# Nanobody variants against a cytoskeleton assembly control protein

Target, a cytoskeleton assembly control protein from Rhodopirellula europaea (possibly one domain of it): MTEKKVAKSVDVLDSTKTRTWIDNTGNWGTDGRLVEVRENEIQILKTNGRTCTVPMERLSEADRAYVDSIRAQVSELLFAMASVD

Starting nanobody, numbered sequentially along the chain: QVQLQESGGGLVQPGGSLRLSCAASGRISSSDAMSWFRQAPGKEREFVAVALGGGGITFYADSVQGRFTVSRDDAKNTVYLQMNSLKPEDTAVYYCAILSLNLTRRPYAYWGQGTQVTVSS

A model of the two together, with the target as the first chain:
């Protein structure tokens, strides 16, 4: 069985792997993967199969930077789609 | 060559729901991004939602956040847009688009012909 996801949204796919999320106080955290990005909040699919919604303002600096990198990759994708006839 | 066919548009009252479908024929990859755009009269075409390939994530325009849900069925080469709590400002022609991002060649995009959604009492 070949792994065919290599068609190369490579950076975005790597960015959706399970990671530990920590809030800006260090006192709340969860393990899960990013599944939705909204204007001021994100949705995480936790390893227990349930989702949670986290405001961007509650994220640690590192987690916010991670989300911002995903936004940038999606923006490049959308720009490419708008530029192709 | 890929052909895209949208369906599910129509006339609906404010607060109502519609589900758009877009079936792709031809060669597409599960790694391709499948997305929705819309164009209202007198306005530029705007992004609505995207489902990235490879089990990737979804993104939404601010104006539809929380009301619309994009999903895809890779076995059927189909992307869906579930539109809830529709408002008159959602009135537009909705376009399905697939973007191939194969890093070994130039990216390309395919667009559907559009399906009209009208939200009016």
């Amino acid at each position: 069985m070949t792994e065919k996801k290599v068609a190369k949204s490579v950076d975005v796919l790597d960015s959706t792997k399970t990671r530990t999320w920590i809030d800006n106080t260090g006192n709340w955290g969860t393990d899960g993967r990013l599944v939705e990005v909204r204007e001021n909040e994100i949705q995480i699919l936790k390893t227990n199969g349930r989702t949670c919604t986290v405001p961007m303002e509650r994220l640690s600096e590192a987690d916010r930077a991670y989300v911002d990198s995903i936004r940038a990759q999606v923006s490049e994708l959308l720009f490419a789609m708008a530029s192709v006839d | 060559q890929v052909q895209l066919q949208e369906s599910g548009g129509g006339l609906v009252q404010p607060g109502g729901s519609l589900r758009l479908s877009c079936a792709a024929s031809g060669r597409i990859s599960s790694s391709d991004a499948m997305s929705w755009f819309r164009q209202a009269p007198g306005k530029e075409r705007e992004f609505v939602a995207v489902a990235l390939g490879g089990g990737g994530i979804t993104f939404y325009a601010d104006s539809v956040q929380g009301r619309f849900t994009v999903s895809r069925d890779d076995a059927k080469n189909t992307v869906y847009l579930q539109m809830n709590s529709l408002k008159p400002e959602d009135t537009a022609v909705y376009y399905c688009a697939i973007l191939s991002l194969n890093l070994t060649r130039r990216p390309y995009a395919y667009w559907g012909q559009g399906t009209q959604v009208t939200v009016s009492s």

All structures and binding outcomes described here are computed predictions, not experimental measurements.

## Tyr108Arg

This candidate replaces Tyr108 in the nanobody's CDR3. The starting design, the running best for now, has no reliable pose, so the tyrosine has no known contacts. The candidate scores about level with it. Its placement is still uncertain, and the replacement is dropped.

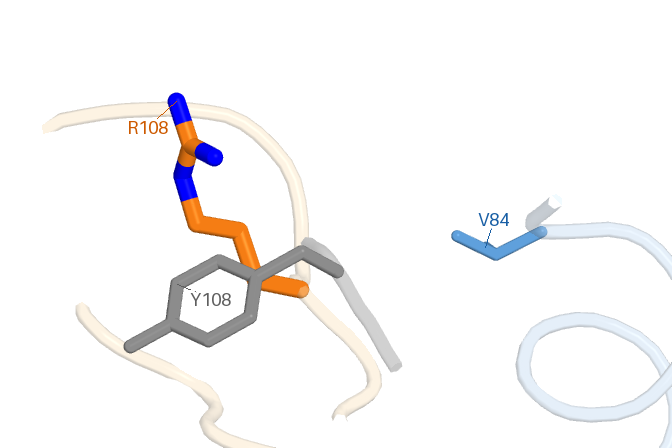
Tyr108Arg near target Val84, with the old side chain gray, the new one orange and target residues blue. Only one of the repeated predictions is pictured each time, with dashes for its possible hydrogen bonds; a bond that most other predictions lack is treated as absent in the text.

## Ile57Thr, Phe59Leu, Leu99Pro and Asn102Lys

Two replacements fall in CDR2 and two in CDR3, all at positions without established contacts. The calculation disfavors the set. No dependable pose emerges to explain why, and the starting design stays.

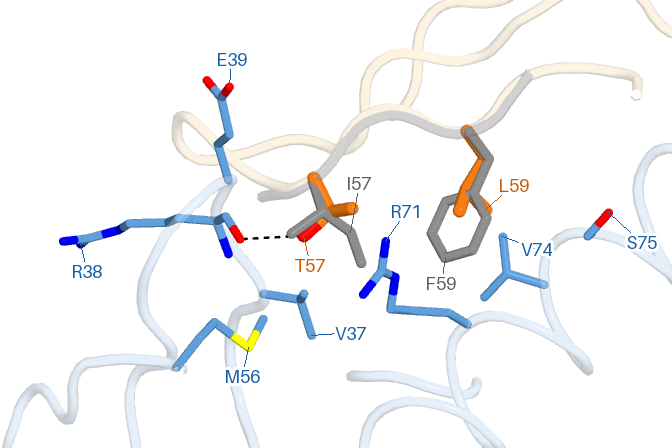
Ile57Thr and Phe59Leu near target Val37, Arg38 and Val74, with the old binder laid onto the new pose.

## Leu52Glu

Here a charge replaces a CDR2 leucine whose partners are unknown. The candidate scores below the running best. It too lacks a convincing pose, so contacts cannot account for the loss.

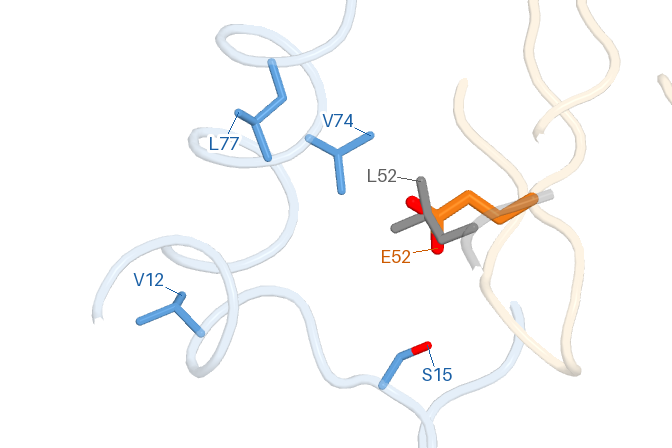
Leu52Glu near target Val12, Ser15, Val74 and Leu77.

## Ala33Pro and Thr58Leu

Neither Ala33 in CDR1 nor Thr58 in CDR2 has a known partner. This pair is favored by the calculation and becomes the running best.

A credible pose now appears. Leu58 forms backbone hydrogen bonds with target Val35 and Val37, as neighboring strands do in a sheet, while Pro33 grazes target Leu77. Proline may stiffen CDR1, and leucine may help CDR2 settle against the target's strand, but their contributions cannot be separated.

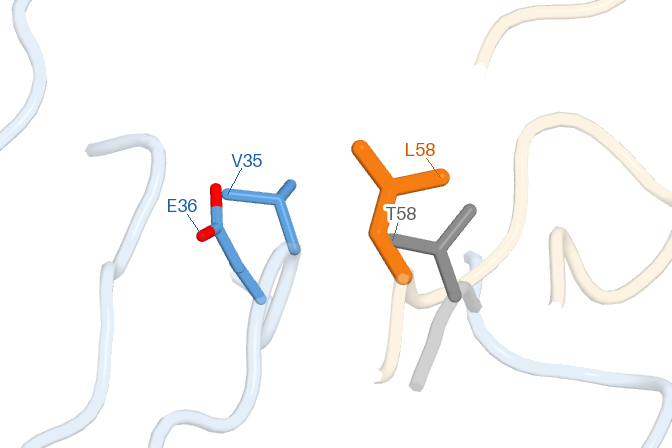
Thr58Leu beside target Val35 and Glu36.

## Leu99Val and Arg105Tyr

In CDR3, Leu99 rests against Leu77 and Met81 on a target helix, while Arg105 has no steady partner. The calculation shows no real preference, so the running best stays. Val99 keeps the same hydrophobic contacts and Tyr105 finds nothing lasting, which probably explains the tie.

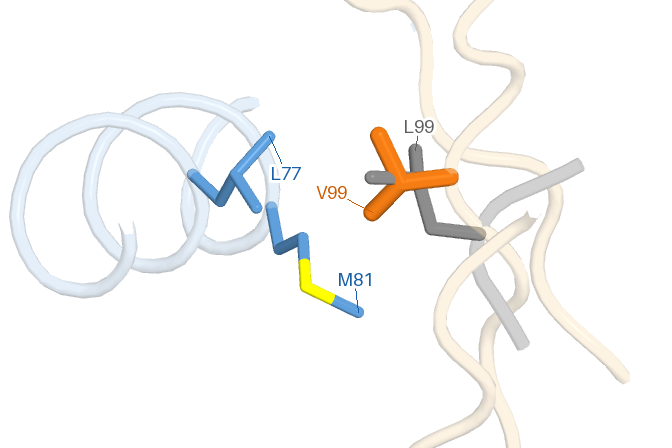
Leu99Val beside target Leu77 and Met81.

## Leu52Pro, Ile57Arg, Leu58Thr and Ala109Arg

In CDR2, Leu52 brushes target Val74, Ile57 packs against target Leu34 and Glu36, and Leu58 pairs with the strand. Ala109 in CDR3 touches target Met81. The candidate scores far below the running best.

No reliable pose remains. Arginines at two packing positions, a proline restricting CDR2 and the return of threonine are all plausible causes.

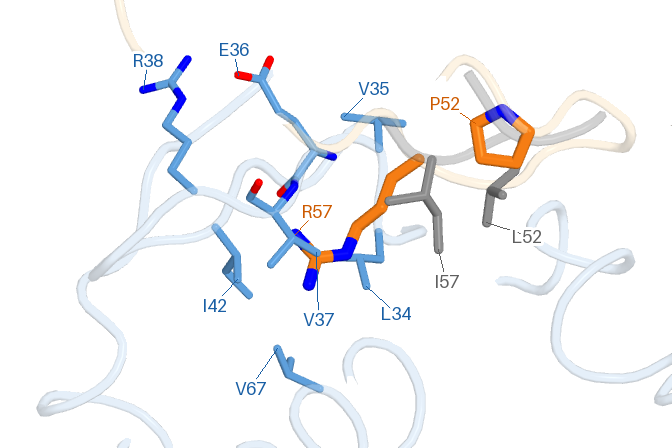
Ile57Arg and Leu52Pro laid onto the earlier design's pose, near target Leu34, Val35, Glu36 and Val37.

## Asp32Tyr, Ile57Arg, Leu58Thr and Leu99Val

Asp32 in CDR1 has no steady contact, Ile57 and Leu58 lie along the target's strand, and Leu99 meets its Leu77 and Met81. The calculation strongly disfavors this combination.

The pose is again lost. Since Val99 was tolerated earlier, suspicion falls on Arg57 and Thr58, both shared with the previous candidate, though neither is isolated here.

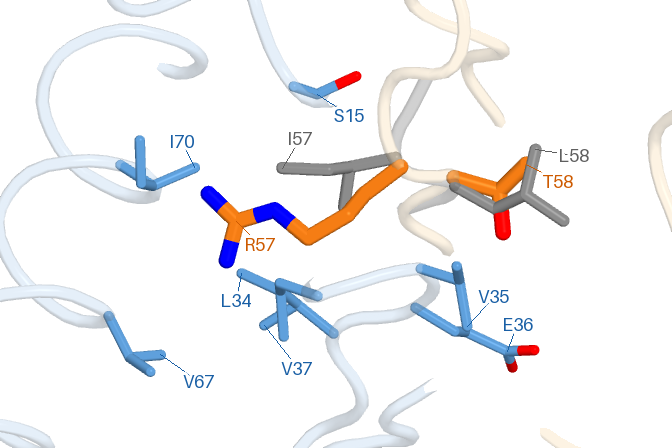
Ile57Arg and Leu58Thr laid onto the earlier design's pose, near target Leu34, Val35, Glu36 and Val37.

## Gly55Phe, Leu58Ile, Phe59Leu and Arg105Asn

In CDR2, Gly55 hydrogen-bonds through its backbone to target Arg33, Leu58 pairs with the strand, and Phe59 lies against target Val37, Ile70, Arg71 and Val74. Arg105 has no steady partner. Together the replacements score below the running best.

The placement becomes uncertain. Glycine allows backbone angles that phenylalanine resists, so the loop may be distorted, but the other replacements could also be responsible.

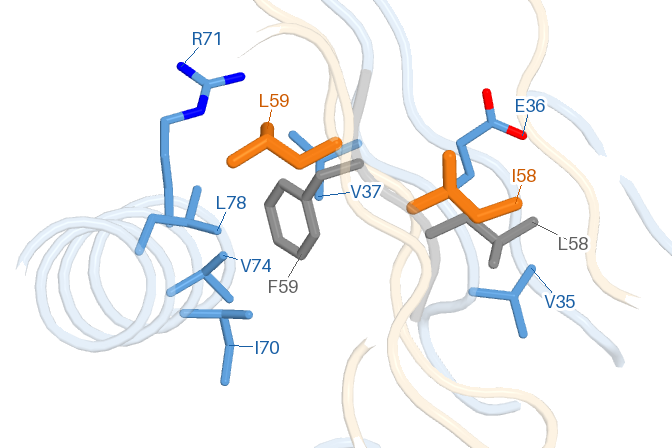
Phe59Leu and Leu58Ile near target Val35, Val37, Ile70 and Val74.

## Leu52His, Leu58Ile, Leu101Tyr and Ala109Gly

Leu52 lightly touches target Val74, and Leu58 holds the strand pairing. In CDR3, Leu101 skims target Leu13 and Leu77, and Ala109 meets Met81. This candidate is disfavored by the calculation.

It has no trustworthy pose. Every design so far with threonine or isoleucine at 58 shares that problem, hinting that branching next to the backbone fits poorly there, although the position is never changed alone.

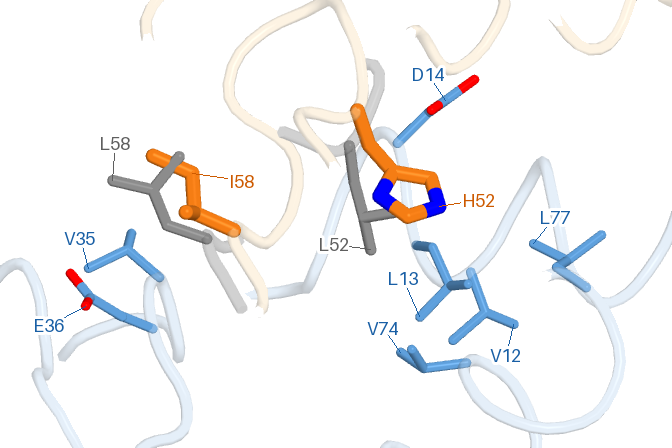
Leu58Ile and Leu52His near target Leu13, Val35, Glu36 and Val74.

## Gly56Ser

Gly56 in CDR2 makes only glancing contact with target Val35. With serine there, the candidate scores below the running best. The pose is no longer dependable, and so slight a contact does not explain why. With these neighbors, the loop may need glycine's flexibility.

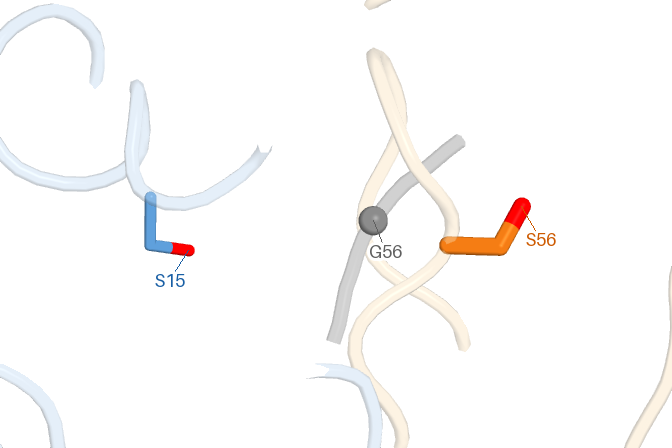
Gly56Ser near target Ser15.

## Ile57Leu

Ile57 sits against target Leu34 and Glu36. Exchanging it for its isomer leaves the calculation essentially indifferent, and isoleucine stays.

The pose shifts, with Leu57 lying along target Leu34, Val35, Glu36 and Val37. Binder Arg106 and Pro107 reach target Glu3, but Phe59 leaves target Ile70. The gains and the loss may cancel.

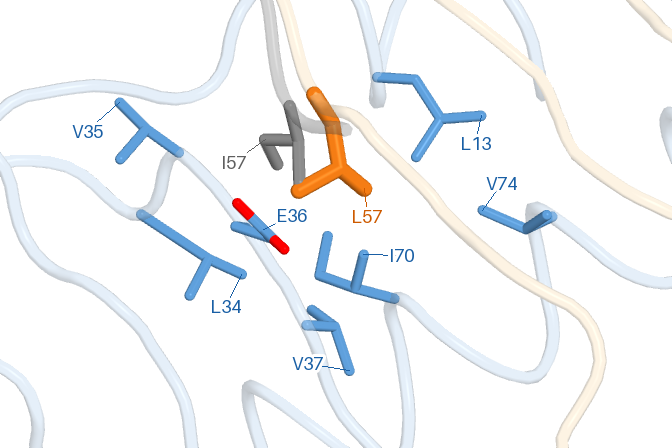
Ile57Leu beside target Leu34, Val35, Glu36 and Val37.

## Ser35Trp

The binder's Ser35, in CDR1, only just reaches target Met81. The tryptophan candidate scores above the running best and takes its place.

Trp35 packs against target Leu77, Leu78 and Met81. Its broad ring probably buries a hydrophobic helix face that serine is too small and polar to cover. Elsewhere, binder Arg106 and Pro107 gain contact with target Glu3, while Leu99 lets go of target Leu77.

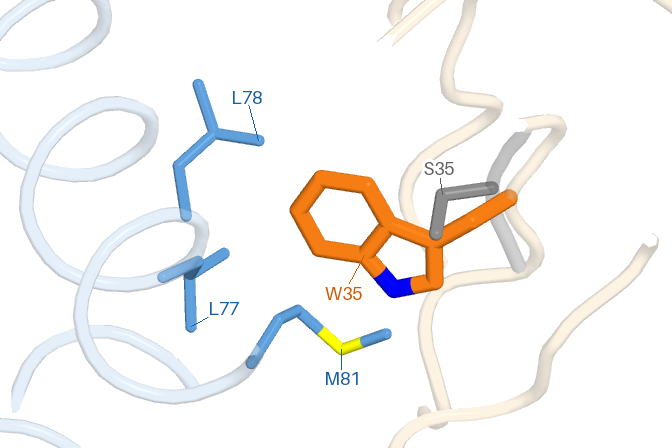
Ser35Trp beside target Leu77, Leu78 and Met81.

## Ile57Arg

In the new running best, Ile57 packs against target Leu34. Arginine at this position is heavily disfavored by the calculation.

The pose is lost, this time through one replacement. A long, charged side chain apparently suits this nonpolar contact poorly, even with target Glu36 nearby. That may also explain much of the loss in the earlier Arg57 candidates.

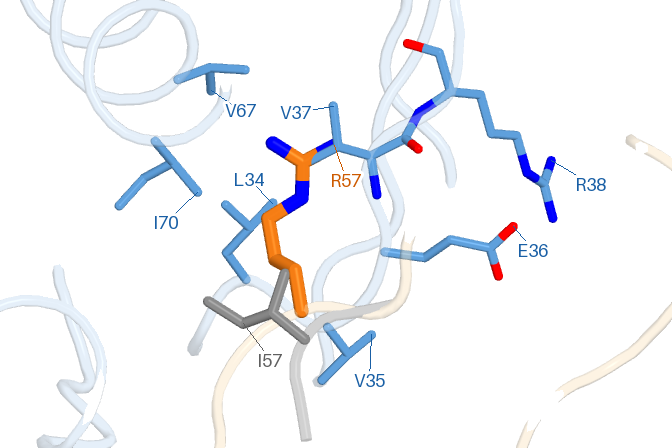
Ile57Arg laid onto the earlier design's pose, near target Leu34, Glu36 and Val37.

## Leu101Tyr

Leu101 in CDR3 now rests on Val10, in the target's N-terminal helix. Tyrosine scores about the same and is not kept.

The ring preserves the Val10 contact, suggesting room for either side chain. Binder Leu99 regains target Leu77, while Arg106 and Pro107 lose target Glu3, perhaps an even trade.

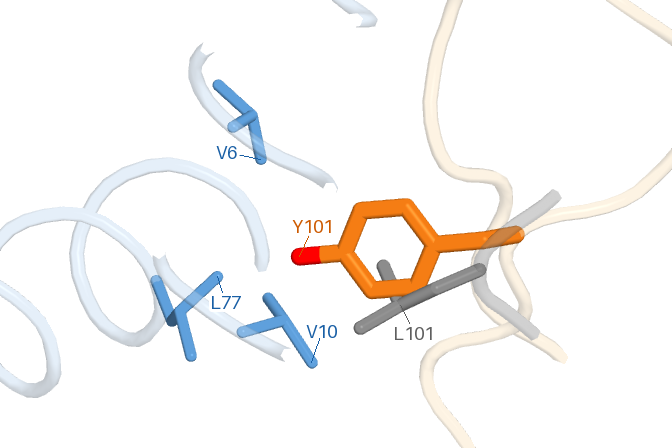
Leu101Tyr near target Val6, Val10 and Leu77.

## Pro107Glu

Pro107 in CDR3 lies against target Glu3 and Val6. The calculation neither favors nor disfavors glutamate, and proline stays.

Glu107 finds no steady partner, and the pose shifts. Binder Leu52, Leu101 and Arg106 lose target Leu13, Val10 and Glu3, respectively, while Ile57 gains target Ser15 and Leu99 regains Leu77. The hold on the N-terminal helix therefore seems negotiable.

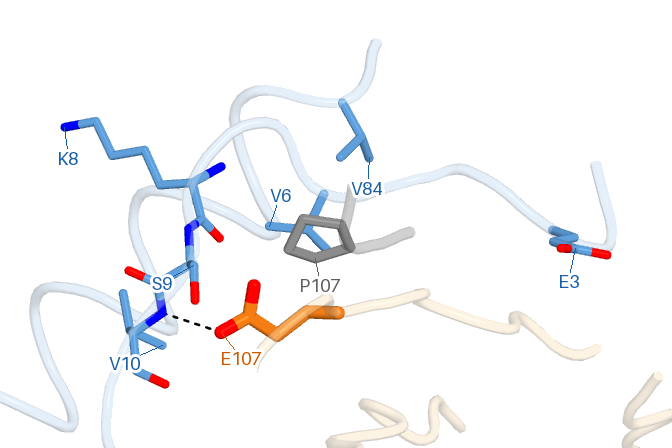
Pro107Glu near target Glu3, Val6 and Val10.

## Gly56Ser, Ile57Leu, Phe59Leu and Tyr108Arg

In CDR2, Gly56 brushes target Val35, Ile57 packs against Leu34, and Phe59 covers Val37, Ile70, Arg71 and Val74. Tyr108 in CDR3 grazes target Val84. This candidate scores far above the running best and replaces it.

Ser56 hydrogen-bonds to the backbone of target Asp14, and its own backbone takes over Gly55's bond to target Arg33. Leu57 packs against target Thr16, Leu34 and Val35, and the smaller Leu59 keeps Val37 and Val74. Arg108 only skims target Val84 and Asp85. Binder Tyr60 extends the backbone pairing at target Val37 and rests on Arg38. Pro33 gains target Val10, while Leu58 loses its packing against target Glu36.

On earlier designs, Gly56Ser alone was disfavored, Ile57Leu and Tyr108Arg each made little difference, and Phe59Leu appeared only in disfavored sets. The gain probably depends on their combination, or on Trp35 being present, with CDR2 seating better along the strand. No single replacement can be credited.

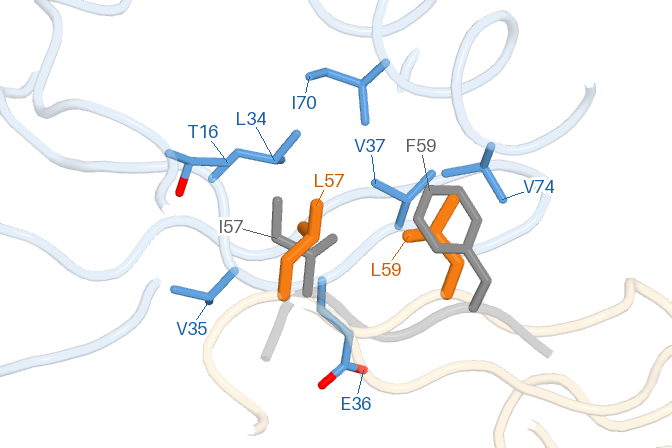
Ile57Leu and Phe59Leu near target Thr16, Leu34, Val35, Val37 and Val74.

## The resulting design

The overall best carries Ala33Pro, Ser35Trp, Gly56Ser, Ile57Leu, Thr58Leu, Phe59Leu and Tyr108Arg. It scores far above the starting design, and its interface is predicted with confidence.

Final sequence: QVQLQESGGGLVQPGGSLRLSCAASGRISSSDPMWWFRQAPGKEREFVAVALGGGSLLLYADSVQGRFTVSRDDAKNTVYLQMNSLKPEDTAVYYCAILSLNLTRRPRAYWGQGTQVTVSS

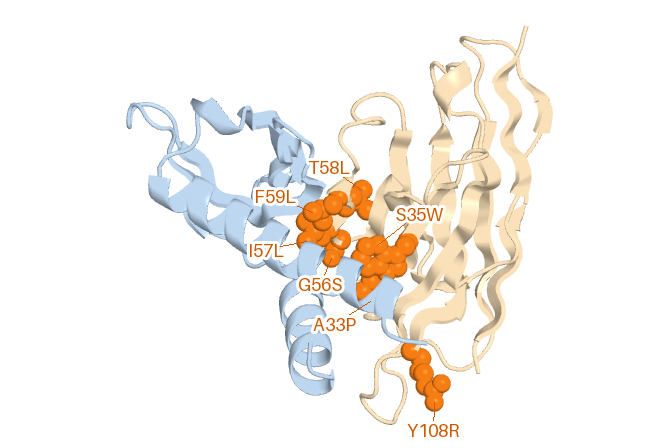
The final complex, with the target pale blue, the binder pale orange and side chains that differ from the start as orange spheres.

## What this target wants from a binder

The predictions favor a CDR2 that pairs backbone to backbone with the target's strand at Val35 and Val37, through binder positions 58 and 60. Leucine at 58 appears in every well-defined pose. Position 57 suits isoleucine or leucine against target Leu34, and position 59 carries a hydrophobic side chain against target Val37 and Val74. Serine at 56 adds a hydrogen bond, but is favored only in the final combination.

They also favor hydrophobic cover for target Leu77, Leu78 and Met81. Tryptophan at binder position 35 is the clearest single gain, supported by Leu99, Ala109 and the framework's Phe37, Phe47 and Trp111.

The target's N-terminal helix appears more forgiving. In the final model, binder Pro33 and Leu101 meet its Val10, Leu52 meets Leu13, and Ser31 hydrogen-bonds to Asp14. Binder Arg105 and Arg106 form salt bridges with target Asp11 and Glu3, though neither bridge is tested directly.

The calculation argues most clearly against arginine at binder position 57. More tentatively, it argues against glutamate at 52, threonine or isoleucine at 58, and replacing the glycine at 55 or 56 without regard to the rest of the loop.